Substitutions in a minibinder against TonB

The target is the energy transducer TonB from Flavobacteriaceae.

Target sequence: MSEKITAYVNKNFNKDLGSELGLSGINRINILFQINTKGDIVNIQARAPHPKLEEEAKAIIKSLPKMQPGTQRGKPVNVNYALPIIFQVQN

Starting binder sequence: SIKLTKEDVEIALKFYEEEVEKGNYGGALKDADGKEIAELPENPENPKEEFEEFKKKAEEYLKQ

Backbone model:
């Protein structure tokens, strides 16, 4: 589940945004969210070196296709995700 | 793969601690490659002990 979300974020992330914001080198975004029992994405938070990176990350998570809820013993459950995105700023 | 920093782990632990205080359990701490570092059970019999074990596994990851 989280590997697919990581790939989705990396595919959809505006790769030029870091350099446009004057960042360099390796940068980290910590994305936090929950998938509820209905498969809805809620409680999205992001920590990044710049507020515009935080906004971009949140927008990408909000744009995820409808997710399947997590299951435990065959029953849907709420699942929390703490998802680190690490990327190299190209200059 | 790039290892999570202490700050990365602390951000995640604070998030999970706040969710546990609200009664929202369940979830995993994963590294940047999606490998599981720790798991918090959805319906813990002893939530405080389970969260302390979750924190312990995250801290042990940082020591590696």
């Amino acid at each position: 589940m989280s590997e697919k979300i990581t790939a989705y974020v990396n595919k959809n992330f505006n790769k030029d945004l870091g350099s446009e914001l004057g960042l360099s080198g390796i940068n980290r975004i910590n994305i936090l969210f929950q998938i509820n029992t209905k498969g809805d994405i809620v409680n999205i938070q992001a920590r990044a070196p710049h507020p515009k990176l935080e906004e971009e990350a949140k927008a990408i998570i909000k744009s995820l296709p409808k997710m399947q809820p997590g299951t435990q013993r065959g029953k849907p459950v709420n699942v929390n995700y703490a998802l680190p995105i690490i990327f190299q700023v190209q200059n | 793969s790039i290892k999570l920093t202490k700050e990365d782990v602390e951000i995640a632990l604070k998030f999970y601690e706040e969710e546990v205080e609200k009664g929202n359990y369940g979830g995993a701490l994963k590294d940047a490659d999606g490998k599981e570092i720790a798991e918090l059970p959805e319906n813990p019999e002893n939530p405080k002990e389970e969260f302390e074990e979750f924190k312990k596994k995250a801290e042990e990851y940082l020591k590696q």

All structures and effects described here are computed, and none has been measured in an experiment.

1. Q: The binder's helical Phe15 rests on target Leu32, Phe33 and Asn80, while its strand residue Ala28 grazes target Asn80 and Ala82. Which way does predicted binding move with methionine in place of Phe15 and glycine in place of Ala28? A: Upward, making this variant the incumbent, the design that further steps build on. Met15 lies against target Asn30, Ile31, Leu32, Gln45 and Ala46, and Gly28 forms a backbone hydrogen bond with target Ala82. Flexible methionine may fit better, but either substitution could be responsible.

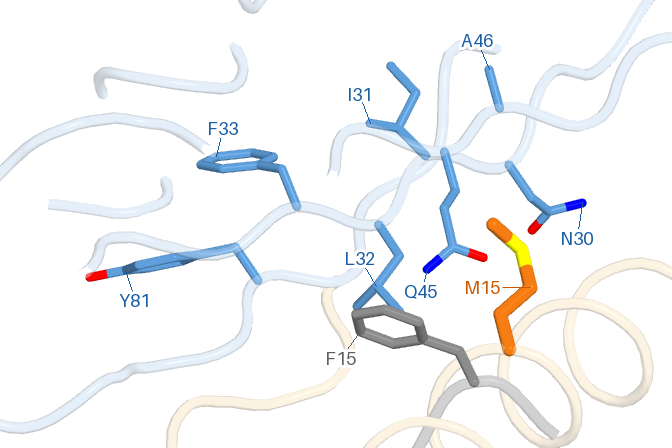
Methionine in place of Phe15, with the old side chain gray, the new one orange and target residues, including Asn30, Leu32 and Gln45, blue. Here and below, any dashes link polar atoms that lie close in one sampled model; a bond that most other predictions lack is treated as absent in the text.

2. Q: Binder Gly27, in the strand, skims target Val79 and Asn80, and binder Asp31, in a loop, skims target Pro84. Would a variant with isoleucine in place of Gly27 and tyrosine in place of Asp31 be preferred? A: No, the incumbent is predicted to bind far better. The variant cannot be placed reliably, perhaps because the added bulk crowds the strand.

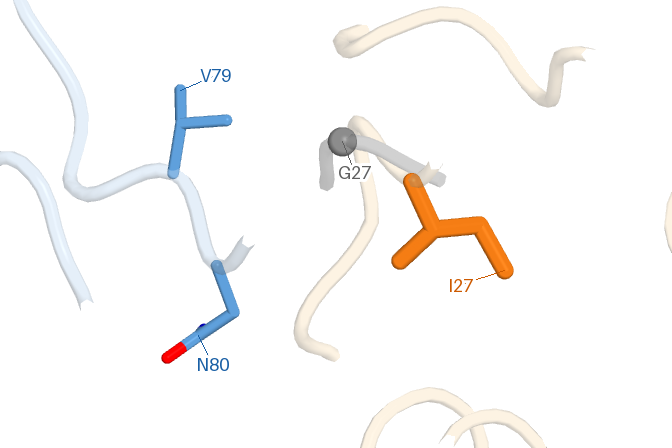
Isoleucine in place of Gly27, with target Val79 and Asn80.

3. Q: The binder's helical Tyr16 contacts target Asn80 and Ala82, and its loop residue Gly26 brushes target Val79 and Asn80. Would leucine in place of Tyr16 and lysine in place of Gly26 disrupt binding? A: No, modelled binding is greatly enhanced, and both are kept. The binder shifts, setting Leu16 against target Leu32 and Asn80. Lys26 touches target Asn78 and hydrogen-bonds through backbone to target Gln34 and Asn80. Both the nonpolar contact and the new bonds plausibly help.

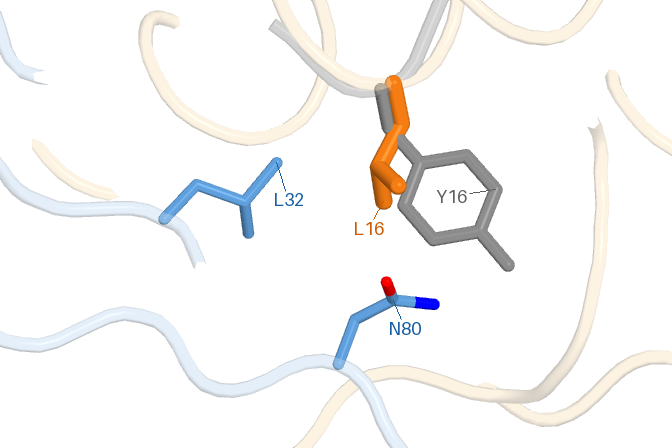
Leucine in place of Tyr16, with target Leu32 and Asn80 and the old binder laid onto the new pose.

4. Q: The binder's helical Asp8 forms a salt bridge with target Arg28 and a hydrogen bond with target Asn30. In the binder's strand, Gly27 grazes target Asn78 and Asn80, while Lys30 contacts target Val79 and Tyr81 and pairs backbones with Asn80 and Ala82. Could you tell me whether affinity is lost or gained with glutamate in place of Asp8, alanine in place of Gly27 and phenylalanine in place of Lys30? A: Much predicted affinity is lost. No dependable arrangement emerges, so contacts cannot single out a cause.

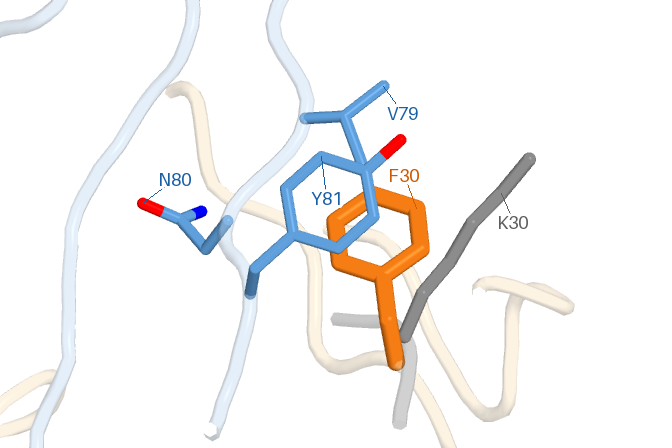
Phenylalanine in place of Lys30, laid onto the earlier design's pose, with target Val79, Asn80 and Tyr81.

5. Q: On the binder's helix, Ile11 touches target Asn30 and Arg47, and Lys14 has no steady partner. How do glutamate in place of Ile11 and glutamate in place of Lys14 affect the bound state? A: Its computed stability is about the same, so the incumbent stays. Both glutamates form salt bridges with target Arg47, and Glu11 still touches target Asn30. The charge pairs may only repay the cost of shedding water.

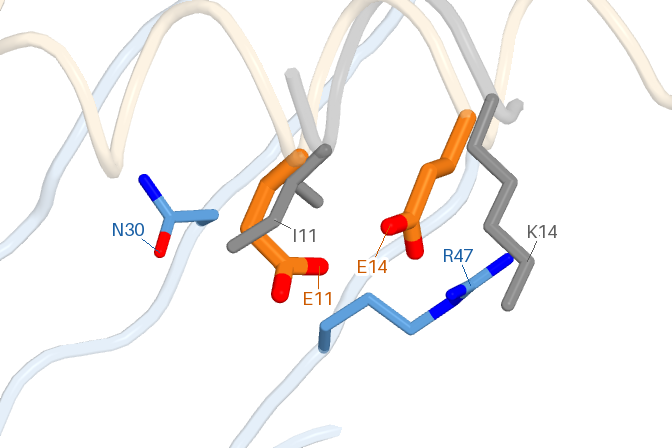
Glutamates in place of Ile11 and Lys14, with target Asn30 and Arg47.

6. Q: In the binder's strand, Gly28 bonds to target Asn80, and Lys30 lies along target Val79 to Ala82; its loop residue Glu36 has no lasting contact. Where does predicted binding go with alanine in place of Gly28, leucine in place of Lys30 and valine in place of Glu36? A: Upward, and all three carry forward. In a shifted pose, Ala28 pairs backbones with target Asn80 and Ala82 and touches Tyr81. Leu30 nestles against target Ser2, Tyr81, Ala82 and Leu83, while Val36 only grazes target Ser2. Better nonpolar packing along the strand is a likely reason, though no substitution is isolated.

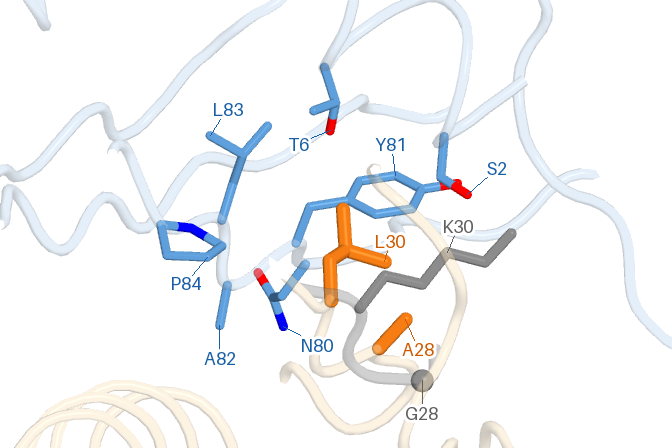
Leucine in place of Lys30 and alanine in place of Gly28, with target Ser2 and Asn80 to Pro84 and the old binder laid onto the new pose.

7. Q: In the binder's loops, Lys26 hydrogen-bonds to target Gln72 and Asn80 and rests on Val77 and Val79, while Asp31 skims target Pro84. Would methionine in place of Lys26 and alanine in place of Asp31 be preferred? A: No, the incumbent is expected to bind far better. Met26 only brushes target Val79 and Asn80, and Ala31 only brushes target Thr6, Leu83 and Pro84. Losing the loop's backbone bonds to target Asn80 may explain the drop.

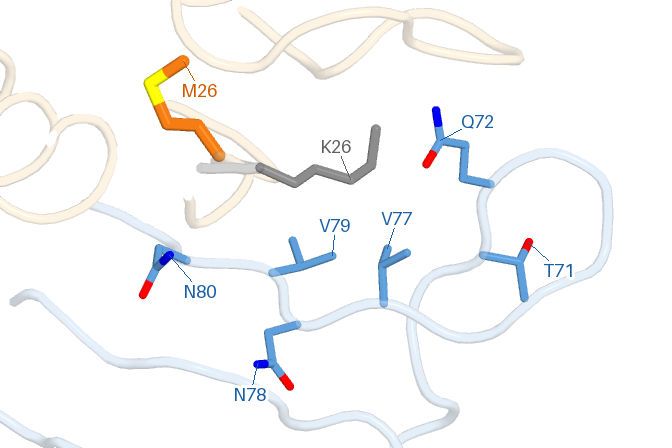
Methionine in place of Lys26, with target Gln72, Val77, Val79 and Asn80.

8. Q: Binder loop residues Asn24 and Lys26 both make backbone bonds with target Asn80, and binder Leu30 sits on target Ser2 and Tyr81 to Leu83. Would aspartate in place of Asn24, leucine in place of Lys26 and glutamate in place of Leu30 disrupt binding? A: Yes, severe disruption is predicted, with no trustworthy pose. A charge on the largely nonpolar patch beneath binder position 30 could be costly, as could either loop substitution.

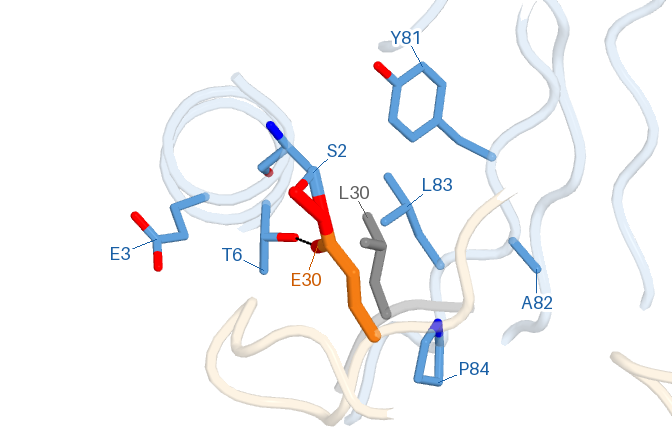
Glutamate in place of Leu30, with target Ser2, Glu3, Tyr81 and Leu83.

9. Q: Lys3, in the binder's opening loop, lightly touches target Arg28 and Ile86. Does tyrosine in place of Lys3 lose or gain affinity? A: It loses a great deal of predicted affinity. Tyr3 makes a backbone hydrogen bond with target Arg28, and binder Lys26 trades target Val77 for Asn78. These contacts do not explain the loss.

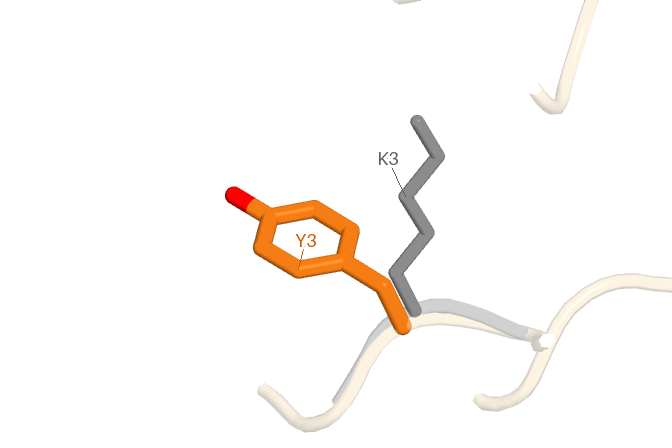
Tyrosine in place of Lys3, with no target residue near enough to draw.

10. Q: Binder loop residue Asn24 has a backbone hydrogen bond with target Asn80. How would you characterise the impact of threonine in place of Asn24? A: The modelled bound state is strongly destabilised. Thr24 finds no steady partner, and binder Lys26 loses a bond to target Asn80 while gaining one to Asn78. Threonine branches close to the backbone and may reshape the loop.

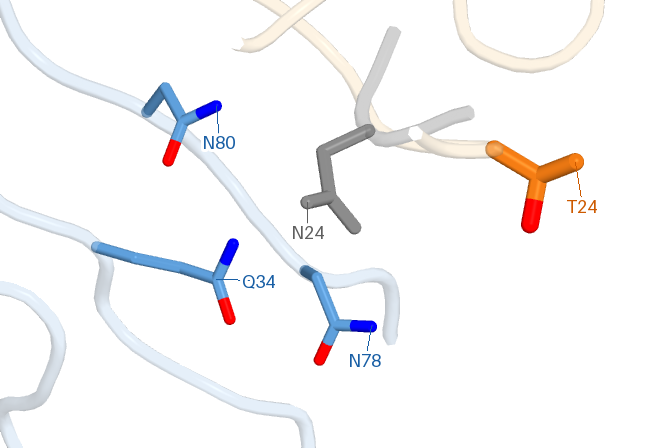
Threonine in place of Asn24, with target Gln34, Asn78 and Asn80.

11. Q: The binder's helical Leu16 contacts target Leu32 and Ala82, and its loop residue Ala32 grazes target Thr6, Asn10, Pro84 and Ile86. Which way does predicted binding move with asparagine in place of Leu16 and glutamate in place of Ala32? A: Steeply downward, and the variant has no reliable placement. Both put polar groups near nonpolar target side chains, so either might be to blame.

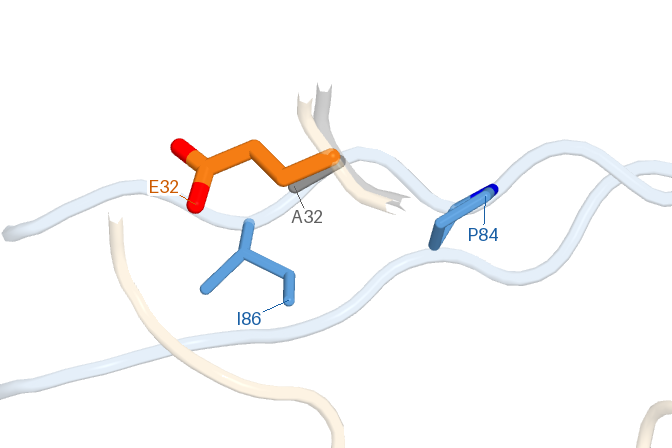
Glutamate in place of Ala32, with target Pro84 and Ile86.

12. Q: From its loop, binder Lys26 reaches target Gln72, Val77 and Val79 and bonds through backbone to Asn80. Would alanine in place of Lys26 be preferred? A: Yes, it is predicted to bind better and becomes the incumbent. Ala26 retains target Val79 and the Asn80 bonds, while binder Glu19 gains hydrogen bonds to target Asn43 and Gln45. The backbone here seems to matter more than lysine's reach.

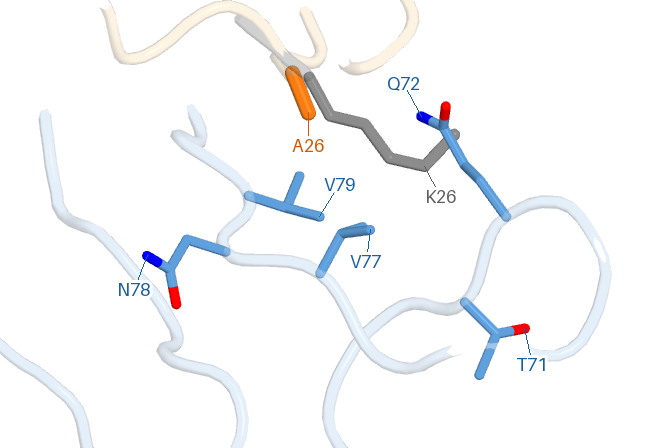
Alanine in place of Lys26, with target Gln72, Val77 and Val79.

13. Q: The binder's helical Ala12 only just reaches target Asn30 and Ala82. Would serine in place of Ala12 disrupt binding? A: Yes, computed binding weakens, although Ser12 hydrogen-bonds to target Asn30. One bond may not compensate for putting a hydroxyl in partly nonpolar surroundings.

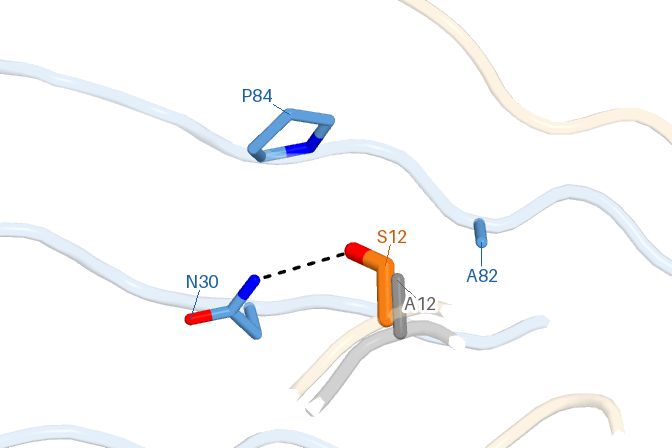
Serine in place of Ala12, with target Asn30, Ala82 and Pro84.

14. Q: The binder's helical Ile11 now rests on target Asn30. Could you say whether glutamate in place of Ile11, on its own, loses or gains affinity? A: It loses predicted affinity. Glu11 keeps that contact and adds a salt bridge with target Arg47. As in step 5, the bridge brings no net benefit, perhaps because glutamate is harder to draw out of water than isoleucine.

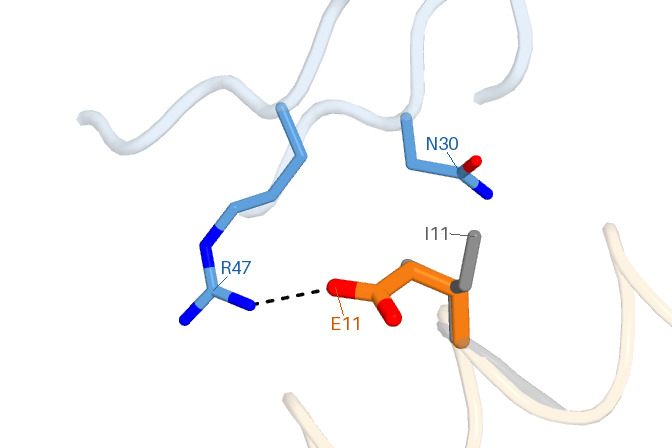
Glutamate in place of Ile11, with target Asn30 and Arg47.

15. Q: Binder loop residue Asp33 skims target Glu3 and Thr6. What does asparagine in place of Asp33 do to the bound state? A: It is predicted to destabilise it. Asn33 skims the same residues, and removing a negative charge near a glutamate might have seemed helpful, so the contacts leave this unexplained.

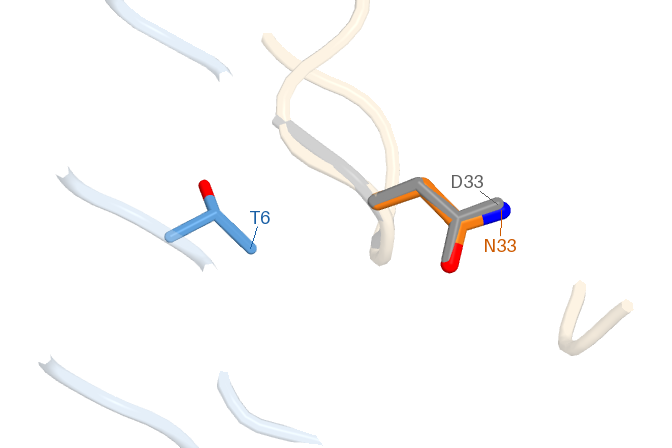
Asparagine in place of Asp33, with target Thr6.

16. Q: Binder loop residue Ala26 touches target Val79 and bonds through backbone to Asn80. In which direction does modelled binding move with valine in place of Ala26? A: Sharply downward. Val26 hardly meets either residue, and the bonds to target Asn80 pass to binder Tyr25 and Gly27. Unlike alanine or lysine, valine branches beside the backbone, which may push the loop out of register.

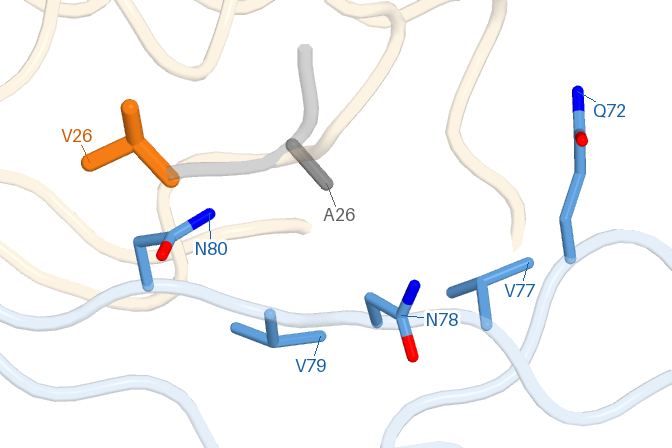
Valine in place of Ala26, with target Gln72 and Val77 to Asn80.

17. Q: On the binder's helix, Ala12 still has only faint contact with target Asn30 and Ala82. Would phenylalanine in place of Ala12 be preferred over the incumbent? A: Yes, it is expected to bind better and is kept. Phe12 spreads over target Asn30, Ile31, Ala82, Leu83 and Pro84. Its ring probably fills a largely nonpolar space across the target's strands that neither alanine nor serine can cover.

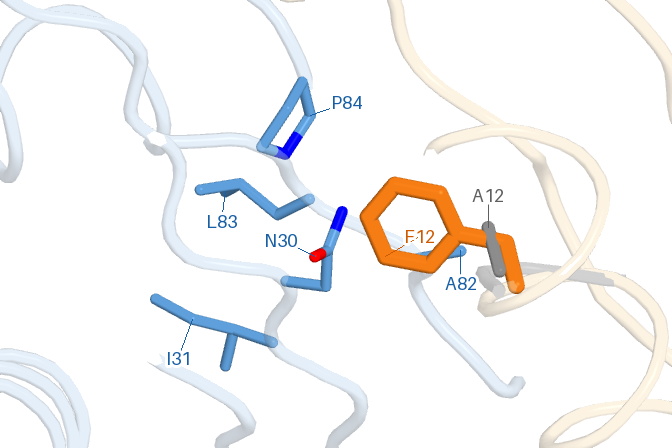
Phenylalanine in place of Ala12, with target Asn30, Ile31 and Ala82 to Pro84.

18. Q: The binder's helical Phe12 covers target Asn30, Ile31 and Ala82 to Pro84, and its loop residue Ala26 holds target Val79 and Asn80. Would alanine in place of Phe12 and leucine in place of Ala26 disrupt binding? A: Yes, predicted binding falls greatly. Ala12 merely grazes target Asn30 and Ala82, whereas Leu26 keeps the target Asn80 bonds and touches Val77 and Val79. Given step 17, losing the ring probably contributes, and leucine may add its own cost.

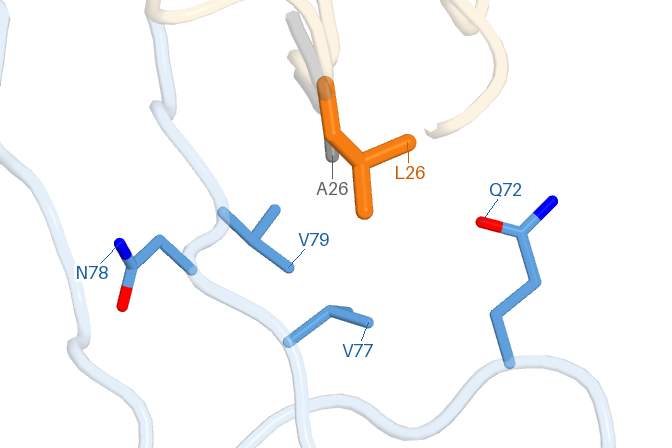
Leucine in place of Ala26, with target Gln72 and Val77 to Val79.

The best design overall comes from step 17. Its interface is modelled with confidence, and it is predicted to bind far better than the starting binder, from which it differs by Phe12, Met15, Leu16, Ala26, Leu30 and Val36.

Final binder sequence: SIKLTKEDVEIFLKMLEEEVEKGNYAGALLDADGKVIAELPENPENPKEEFEEFKKKAEEYLKQ

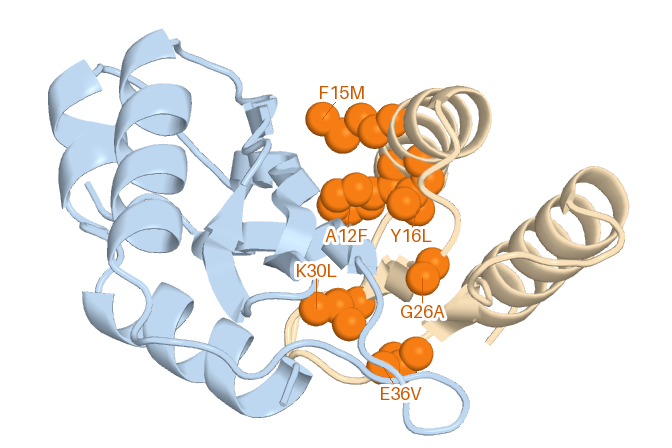
The whole final complex, with the target pale blue, the binder pale orange and side chains that differ from the start as orange spheres.

The predictions favor a binder whose backbone pairs with target Asn80 and Ala82, through small alanines at binder positions 26 and 28 and a leucine at 30 that also covers target Ser2 and Leu83. On the binder's helix they favor an aromatic ring at 12, nonpolar isoleucine at 11, and methionine at 15 and leucine at 16 against target Leu32. The choices at binder positions 15, 16, 28 and 30 arrive alongside other substitutions, so their separate worth is uncertain. Around this core, the best design keeps binder Asp8 paired with target Arg28, binder Ile2 on target Ile26 and Ile86, and binder Leu4 on target Pro84.

The predictions disfavor branching near the backbone at binder positions 24 and 26, serine at 12 and, less certainly, polar residues at 16 and 30 or anything larger than glycine at 27. They favor keeping binder Lys3 and Asp33, for reasons the contacts do not reveal. Overall, they reward nonpolar fit and intact backbone pairing more than added salt bridges to target Arg47.